The target is a nuclear transport factor 2 family protein from Streptomyces.

Target sequence: MALNDNIQNLSATDNVRVVAEFSDLYFFKGDKEAAFKLLADDCVTVEAEGLPYGGEWKGADGFDRMIGHITDLFESTVNTFHVKYRDAGDVVLADADLNMRNRRTGKVLPMRVIELWHVVDGKIKRIEVFYQDTKAVSDHAQGK

Starting minibinder sequence: LKDRPVFFFILFFFSLLEYIIEEFDENGPSSGADAELYAYAKERRAEFQEMIDAAEERRRARQ

All structures and binding outcomes here are computed rather than measured, so any of them may be mistaken.

What happens with Phe9→Val + Phe13→Lys + Ser30→Val, when the binder's Phe9 rests on target Phe27, Ile67 and Thr71, its Phe13 covers target Ala20, Ser23, Asp24 and Phe28, and its Ser30 grazes target Leu10? By the model, this variant is less likely to bind, so the start remains the working design. No reliable bound structure emerges. Losing two aromatic rings probably hurts, though the swaps cannot be judged separately.

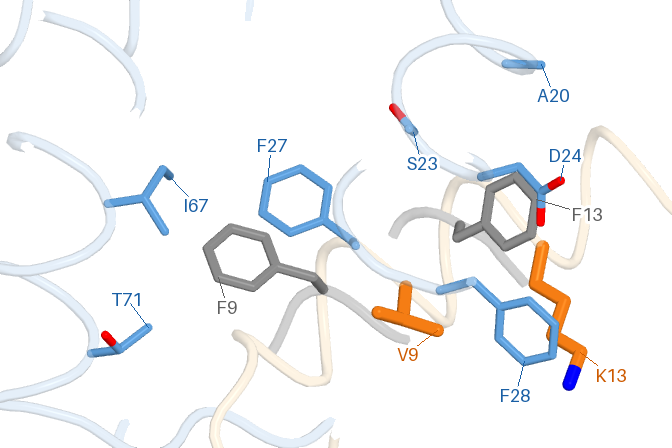
Phe13→Lys and Phe9→Val, with old side chains gray, new ones orange, and target residues including Asp24, Phe27 and Phe28 blue. The close-ups each come from a single predicted structure, whose polar contacts are dashed; the description keeps to bonds found in a majority of the models.

What about Phe9→Trp alone, against that same patch of target Phe27, Ile67 and Thr71? The model finds binding more likely, and the swap enters the working design. Trp9 keeps target Phe27 and Ile67 but leaves Thr71. Its broader ring may cover the hydrophobic patch better in this setting.

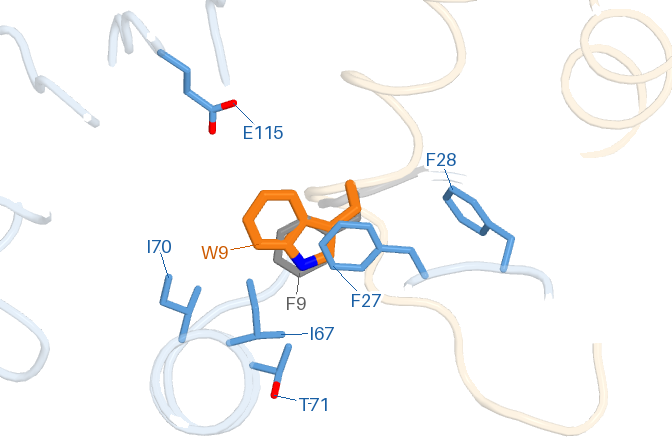
Phe9→Trp beside target Phe27, Ile67, Ile70 and Thr71.

How does Phe13→Tyr fare, adding a hydroxyl to the ring over target Ala20, Ser23, Asp24 and Phe28? Binding is predicted to be less likely, so Phe13 stays. The tyrosine hydrogen-bonds to target Asp24 but loses Phe28. Perhaps the bond does not repay the lost packing and the cost of taking a hydroxyl out of water.

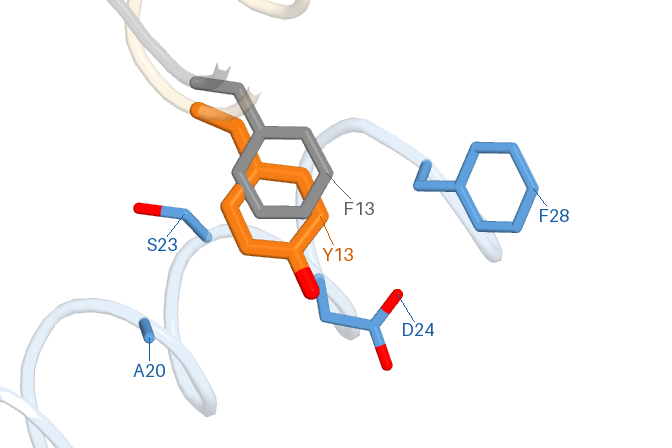
Phe13→Tyr among target Ala20, Ser23, Asp24 and Phe28.

What follows from Phe12→Met + Ser15→Tyr + Leu16→Trp? The binder's Phe12 sits among target Val83, Ala94, Ala96, Leu98 and Glu115, its Ser15 hydrogen-bonds to the backbone of target Val83, and its Leu16 meets target Val19, Ala20 and Tyr85. The variant is far less likely to bind, by the model, and is dropped. It cannot be placed with confidence. Removing a ring while enlarging two neighbors plausibly spoils the first helix's fit.

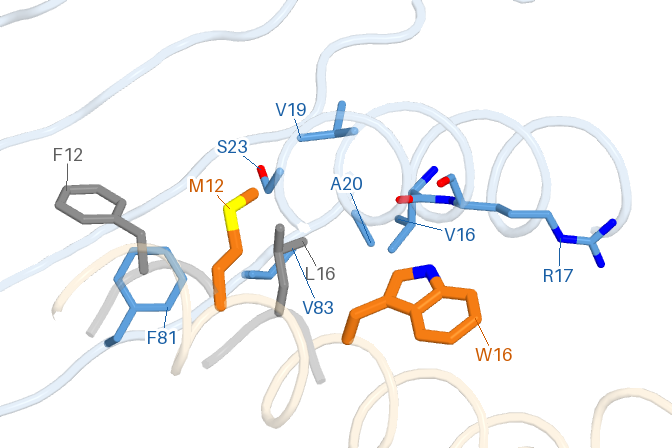
Leu16→Trp and Phe12→Met near target Val19, Ala20 and Val83.

Does charge matter in Arg59→Glu, where the arginine only brushes target Asn79? The model rates this version more likely to bind, and it becomes the working design. Glu59 forms a salt bridge with target Arg101, suggesting that a negative side chain suits this positive neighbor. Elsewhere, binder Trp9 gains target Phe28.

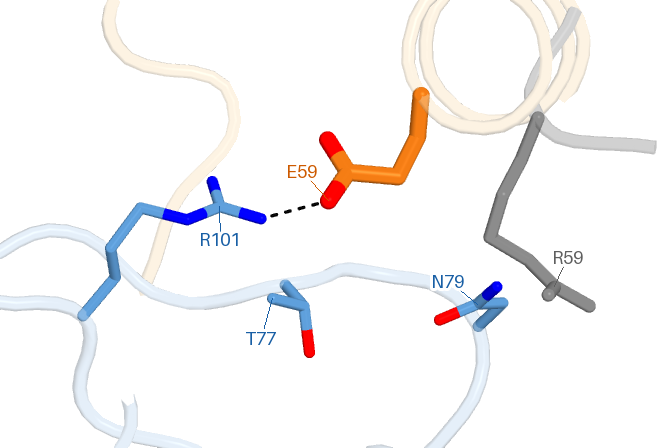
Arg59→Glu with target Thr77, Asn79 and Arg101.

What does Trp9→Gly do, removing a side chain that now touches target Phe27, Phe28, Ile67 and Ile70? Binding becomes less likely in the model, and the working design keeps Trp9. Glycine hardly reaches target Phe27. The lost hydrophobic packing seems to go uncompensated when this swap is made alone.

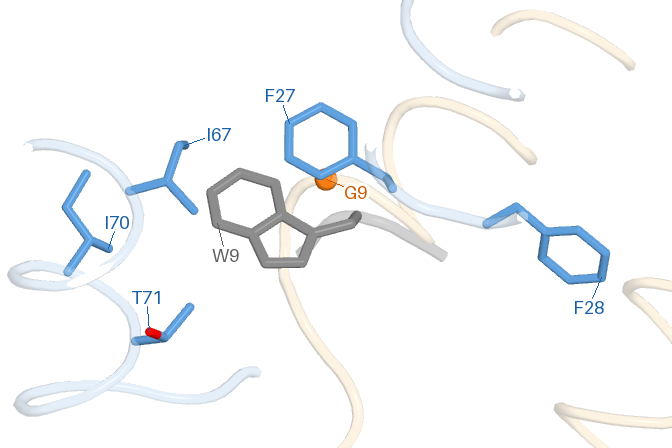
Trp9→Gly facing target Phe27, Phe28, Ile67 and Ile70.

And Phe7→Arg + Phe12→Leu + Phe13→Tyr, whose original rings lie respectively on target Ser76, the strands around Ala96, and the helix around Asp24? The prediction is that binding is far less likely, and none is kept. No dependable pose is found. Tyr13 is already unfavorable alone, and removing the other rings may compound that.

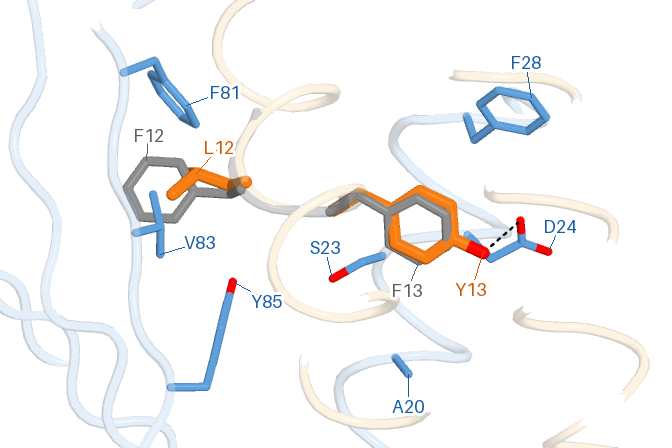
Phe12→Leu and Phe13→Tyr near target Asp24, Phe28, Val83 and Tyr85.

What should we expect of Val6→Leu + Phe8→Trp + Leu16→Ser? Binder Val6 has no steady partner, Phe8 nestles among target Phe74, Glu75, Ser76, Leu98 and Met100, and binder Leu16 touches target Val19, Ala20 and Tyr85. This step leaves the design much less likely to bind, by the model, and is set aside. Without a trustworthy pose, we can only suspect crowding at position 8 or lost hydrophobic contact at 16.

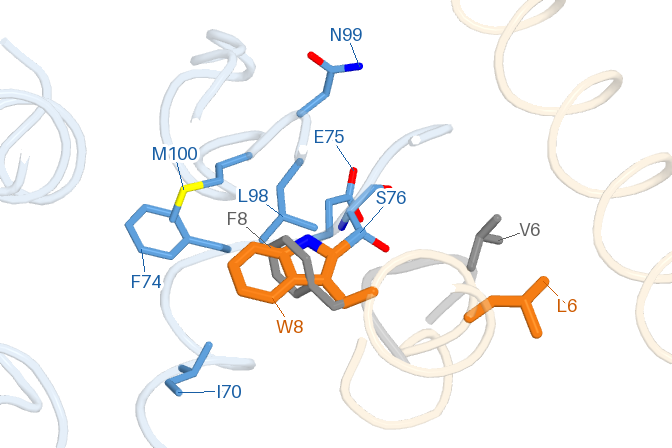
Phe8→Trp and Val6→Leu near target Phe74, Ser76, Leu98 and Met100.

How about Arg4→Lys, which preserves the charge of a loop residue with no lasting target contact? The model judges binding less likely, so Arg4 stays. Lysine finds no steady partner either, while binder Trp9 loses target Phe28. The contacts at position 4 do not explain the result.

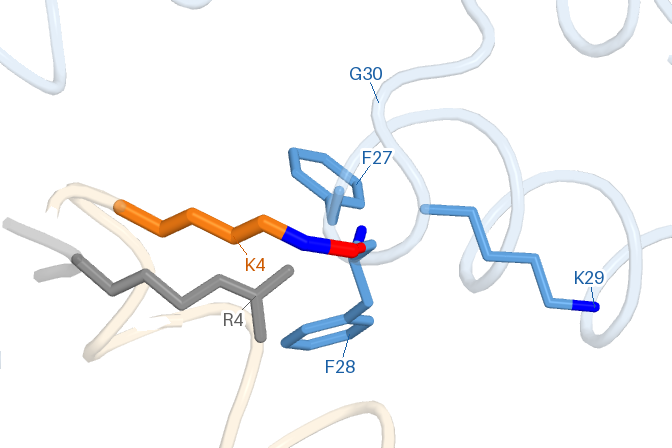
Arg4→Lys near target Phe27, Phe28 and Lys29.

Where does Arg4→Ala + Trp9→Phe + Leu37→Tyr lead, changing that same loop residue, the ring on target Phe27, Phe28, Ile67 and Ile70, and a leucine against target Arg17? Binding is predicted to be about as likely as before, and the working design stands. Phe9 returns to target Phe27, Ile67 and Thr71, and Tyr37 keeps target Arg17. The effects may be small or may cancel.

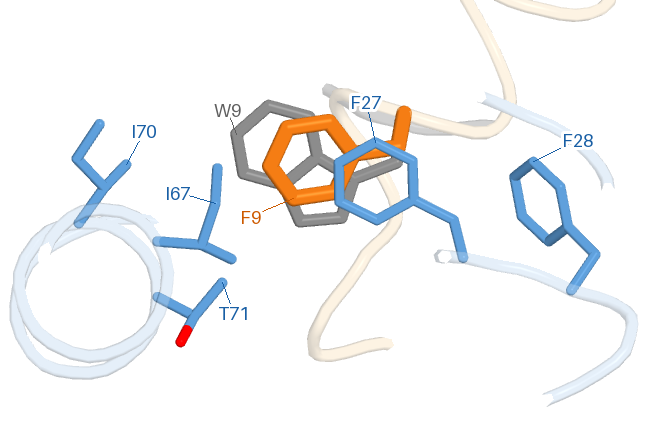
Trp9→Phe against target Phe27, Ile67 and Thr71.

What comes of Phe8→Ile + Phe13→Ile + Asp34→Asn, replacing the ring beside target Phe74 and Leu98, the ring over target Ala20 and Asp24, and an acid just within reach of target Arg17? The model makes binding far less likely, and the swaps are discarded. No convincing complex results. Isoleucine is hydrophobic, but its branched shape may be a poor substitute for a flat ring.

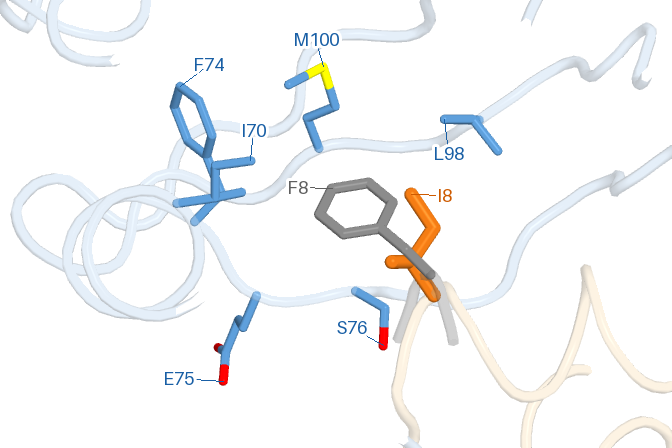
Phe8→Ile among target Phe74, Ser76, Leu98 and Met100.

What of Phe7→Thr + Ser15→Gly + Tyr40→Phe, where the old residues respectively lean on target Ser76, sit against Val83 and Tyr85, and hydrogen-bond to Asp24? This variant is far more likely to bind, by the model, and all three swaps join the working design. Thr7 and Gly15 only skim their old partners, Phe40 rests on target Asp24 without the bond, and binder Leu1 and Arg44 replace Trp9 and Phe13 on target Phe28. Smaller side chains may let the binder settle better, but no single swap can take the credit.

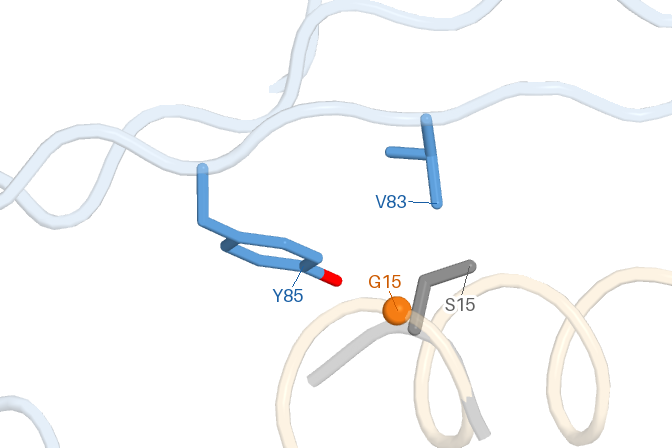
Ser15→Gly opposite target Val83 and Tyr85.

How does the design respond to Trp9→Pro + Ile10→Gln + Glu59→Gln? Binder Trp9 covers target Phe27, Ile67 and Ile70, Ile10 touches target Phe28, and Glu59 pairs with target Arg101. Computed binding is less likely, so nothing is carried forward. Pro9 retains only target Phe27, Gln10 hydrogen-bonds to that residue's backbone, and Gln59 trades the salt bridge for a hydrogen bond to target Asn79. The new bonds apparently do not offset the losses.

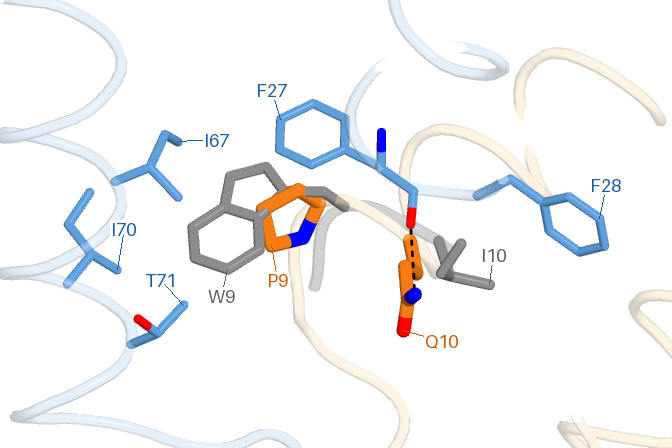
Trp9→Pro and Ile10→Gln beside target Phe27, Phe28 and Ile67.

What happens with Trp9→Gly + Phe48→Leu + Glu56→Ala, trimming side chains that respectively touch the target's Phe27 patch, Phe28 and Val78? The model finds the design more likely to bind, and the working design takes all three. Leu48 keeps target Phe28, while Gly9 and Ala56 make only faint contact. Binder Val6 gains a backbone hydrogen bond to target Ser76, Phe8 reaches target Ile70, and Leu11 reaches target Leu98, although Glu59 loses its salt bridge. Since Gly9 alone is unfavorable in an earlier background, its effect probably depends on the surrounding swaps.

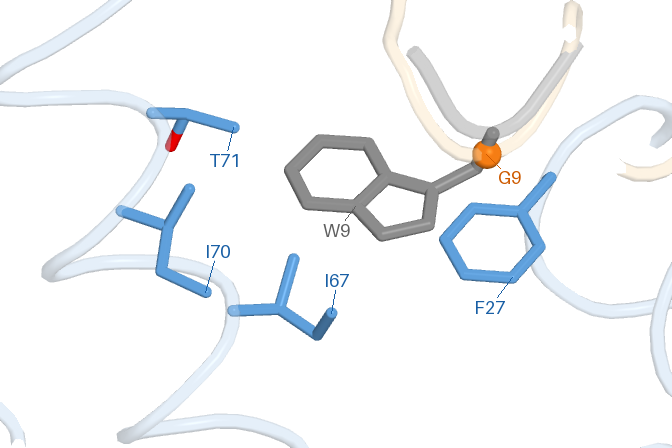
Trp9→Gly with target Phe27, Ile67, Ile70 and Thr71.

What does Glu59→Asn change, now that the glutamate lies along target Thr77, Val78 and Asn79, hydrogen-bonding to the latter two? The predicted likelihood of binding is about the same, and Glu59 stays. The shorter asparagine merely brushes this loop, which suggests those bonds are dispensable here.

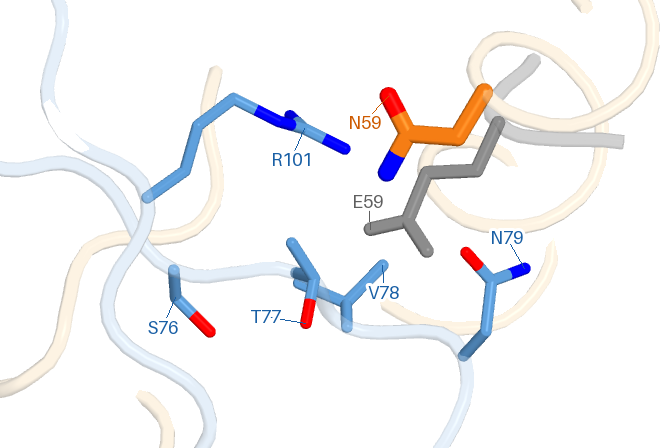
Glu59→Asn near target Thr77, Val78, Asn79 and Arg101.

And Arg4→Leu + Ile10→Gln + Ile52→Leu? Binder Arg4 now hydrogen-bonds to the backbone of target Phe28, Ile10 touches target Phe27 and Phe28, and Ile52 meets target Val78 and Phe81. By the model, binding is less likely, and the step is dropped. Leu52 keeps its partners, but Leu4 disengages and Gln10 contacts only target Phe27. A looser hold around target Phe28 is a plausible cause.

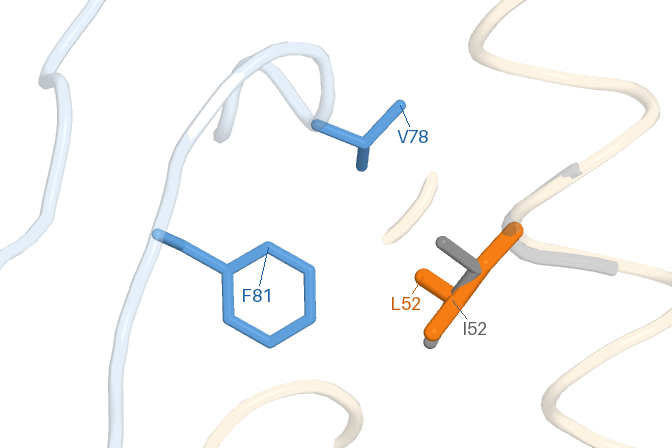
Ile52→Leu against target Val78 and Phe81.

What does Leu1→Phe do at the binder's tip, where leucine touches target Phe28? The model sees about the same chance of binding, so the working design is unchanged. Phe1 makes no persistent contact, implying that this terminal packing contributes little.

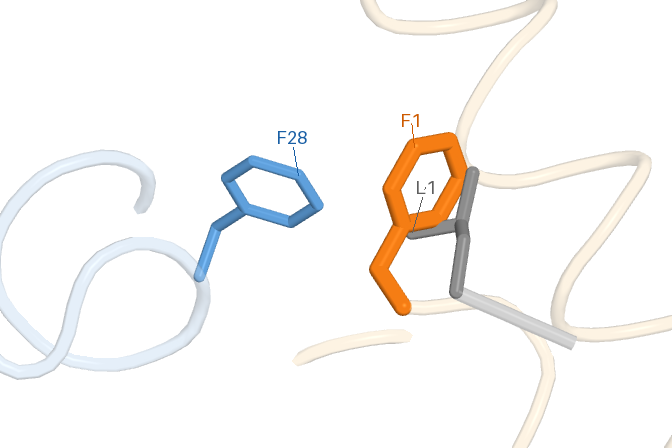
Leu1→Phe near target Phe28.

How does Leu16→Trp fare by itself, in the space bounded by target Val19, Ala20 and Tyr85? It is less likely to bind, the model says, and Leu16 remains. Tryptophan reaches target Ser23 and Trp117 and hydrogen-bonds to Tyr85, but leaves Ala20, while binder Tyr19 loses target Asp87. Its bulk may disturb the helix's seating despite the added contacts.

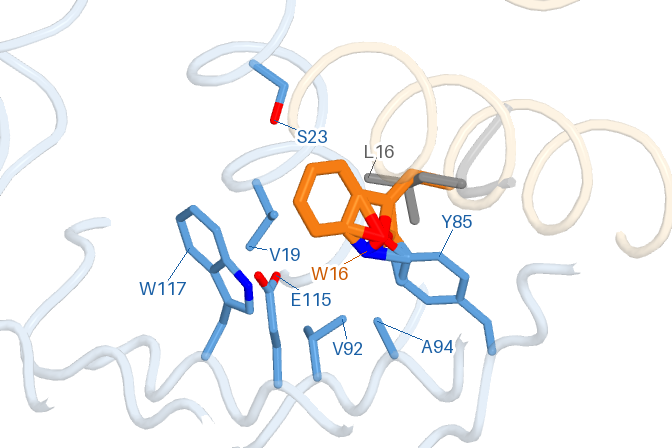
Leu16→Trp among target Val19, Ser23, Tyr85 and Trp117.

What results from Ile10→Phe + Phe12→Arg + Glu47→Met? Binder Ile10 lies on target Phe27 and Phe28, Phe12 sits among target Val83, Ala94, Ala96, Leu98, Val113 and Glu115, and binder Glu47 grazes target Phe28. Binding comes out less likely in the model, and the swaps are left behind. Phe10 keeps both partners and Met47 settles on target Phe28. Arg12 forms a salt bridge with target Glu115 but gives up the hydrophobic contacts, probably a poor exchange.

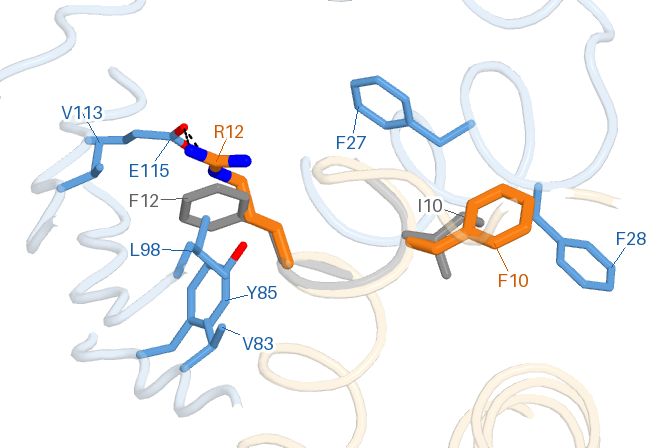
Phe12→Arg and Ile10→Phe with target Phe27, Phe28, Leu98 and Glu115.

The highest-ranked variant of the series carries Phe7→Thr + Phe9→Gly + Ser15→Gly + Tyr40→Phe + Phe48→Leu + Glu56→Ala + Arg59→Glu. By the model, it is far more likely to bind than the start, and its interface is confidently predicted.

Final sequence: LKDRPVTFGILFFFGLLEYIIEEFDENGPSSGADAELYAFAKERRAELQEMIDAAAERERARQ

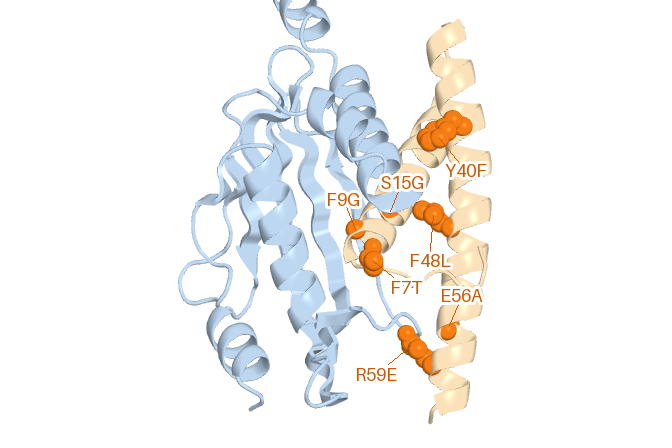
The final complex, with the target pale blue, the binder pale orange, and side chains that differ from the start as orange spheres.

So what does this target want from a binder? The predictions favor a first helix with a well-fitted hydrophobic face: phenylalanine at 8 beside target Phe74 and Met100, phenylalanine at 12 on the strands around target Ala96 and Leu98, phenylalanine at 13 over target Ala20 and Asp24, and leucine at 16 against target Val19 and Tyr85. Single swaps support the choices at 13 and 16, while the case for 8 and 12 rests on combinations. Around this core, the predictions favor binder Arg4 and Ile10 near target Phe28, and glutamate over arginine at 59, where asparagine also serves.

Small residues at binder positions 7, 9, 15 and 56 are favored in combination with Phe40 and Leu48, though without those companions position 9 does better as tryptophan. The model disfavors a hydroxyl at 13, extra bulk at 16, and combinations that replace the core rings or put glutamine at 10, even when a new hydrogen bond or salt bridge comes in return.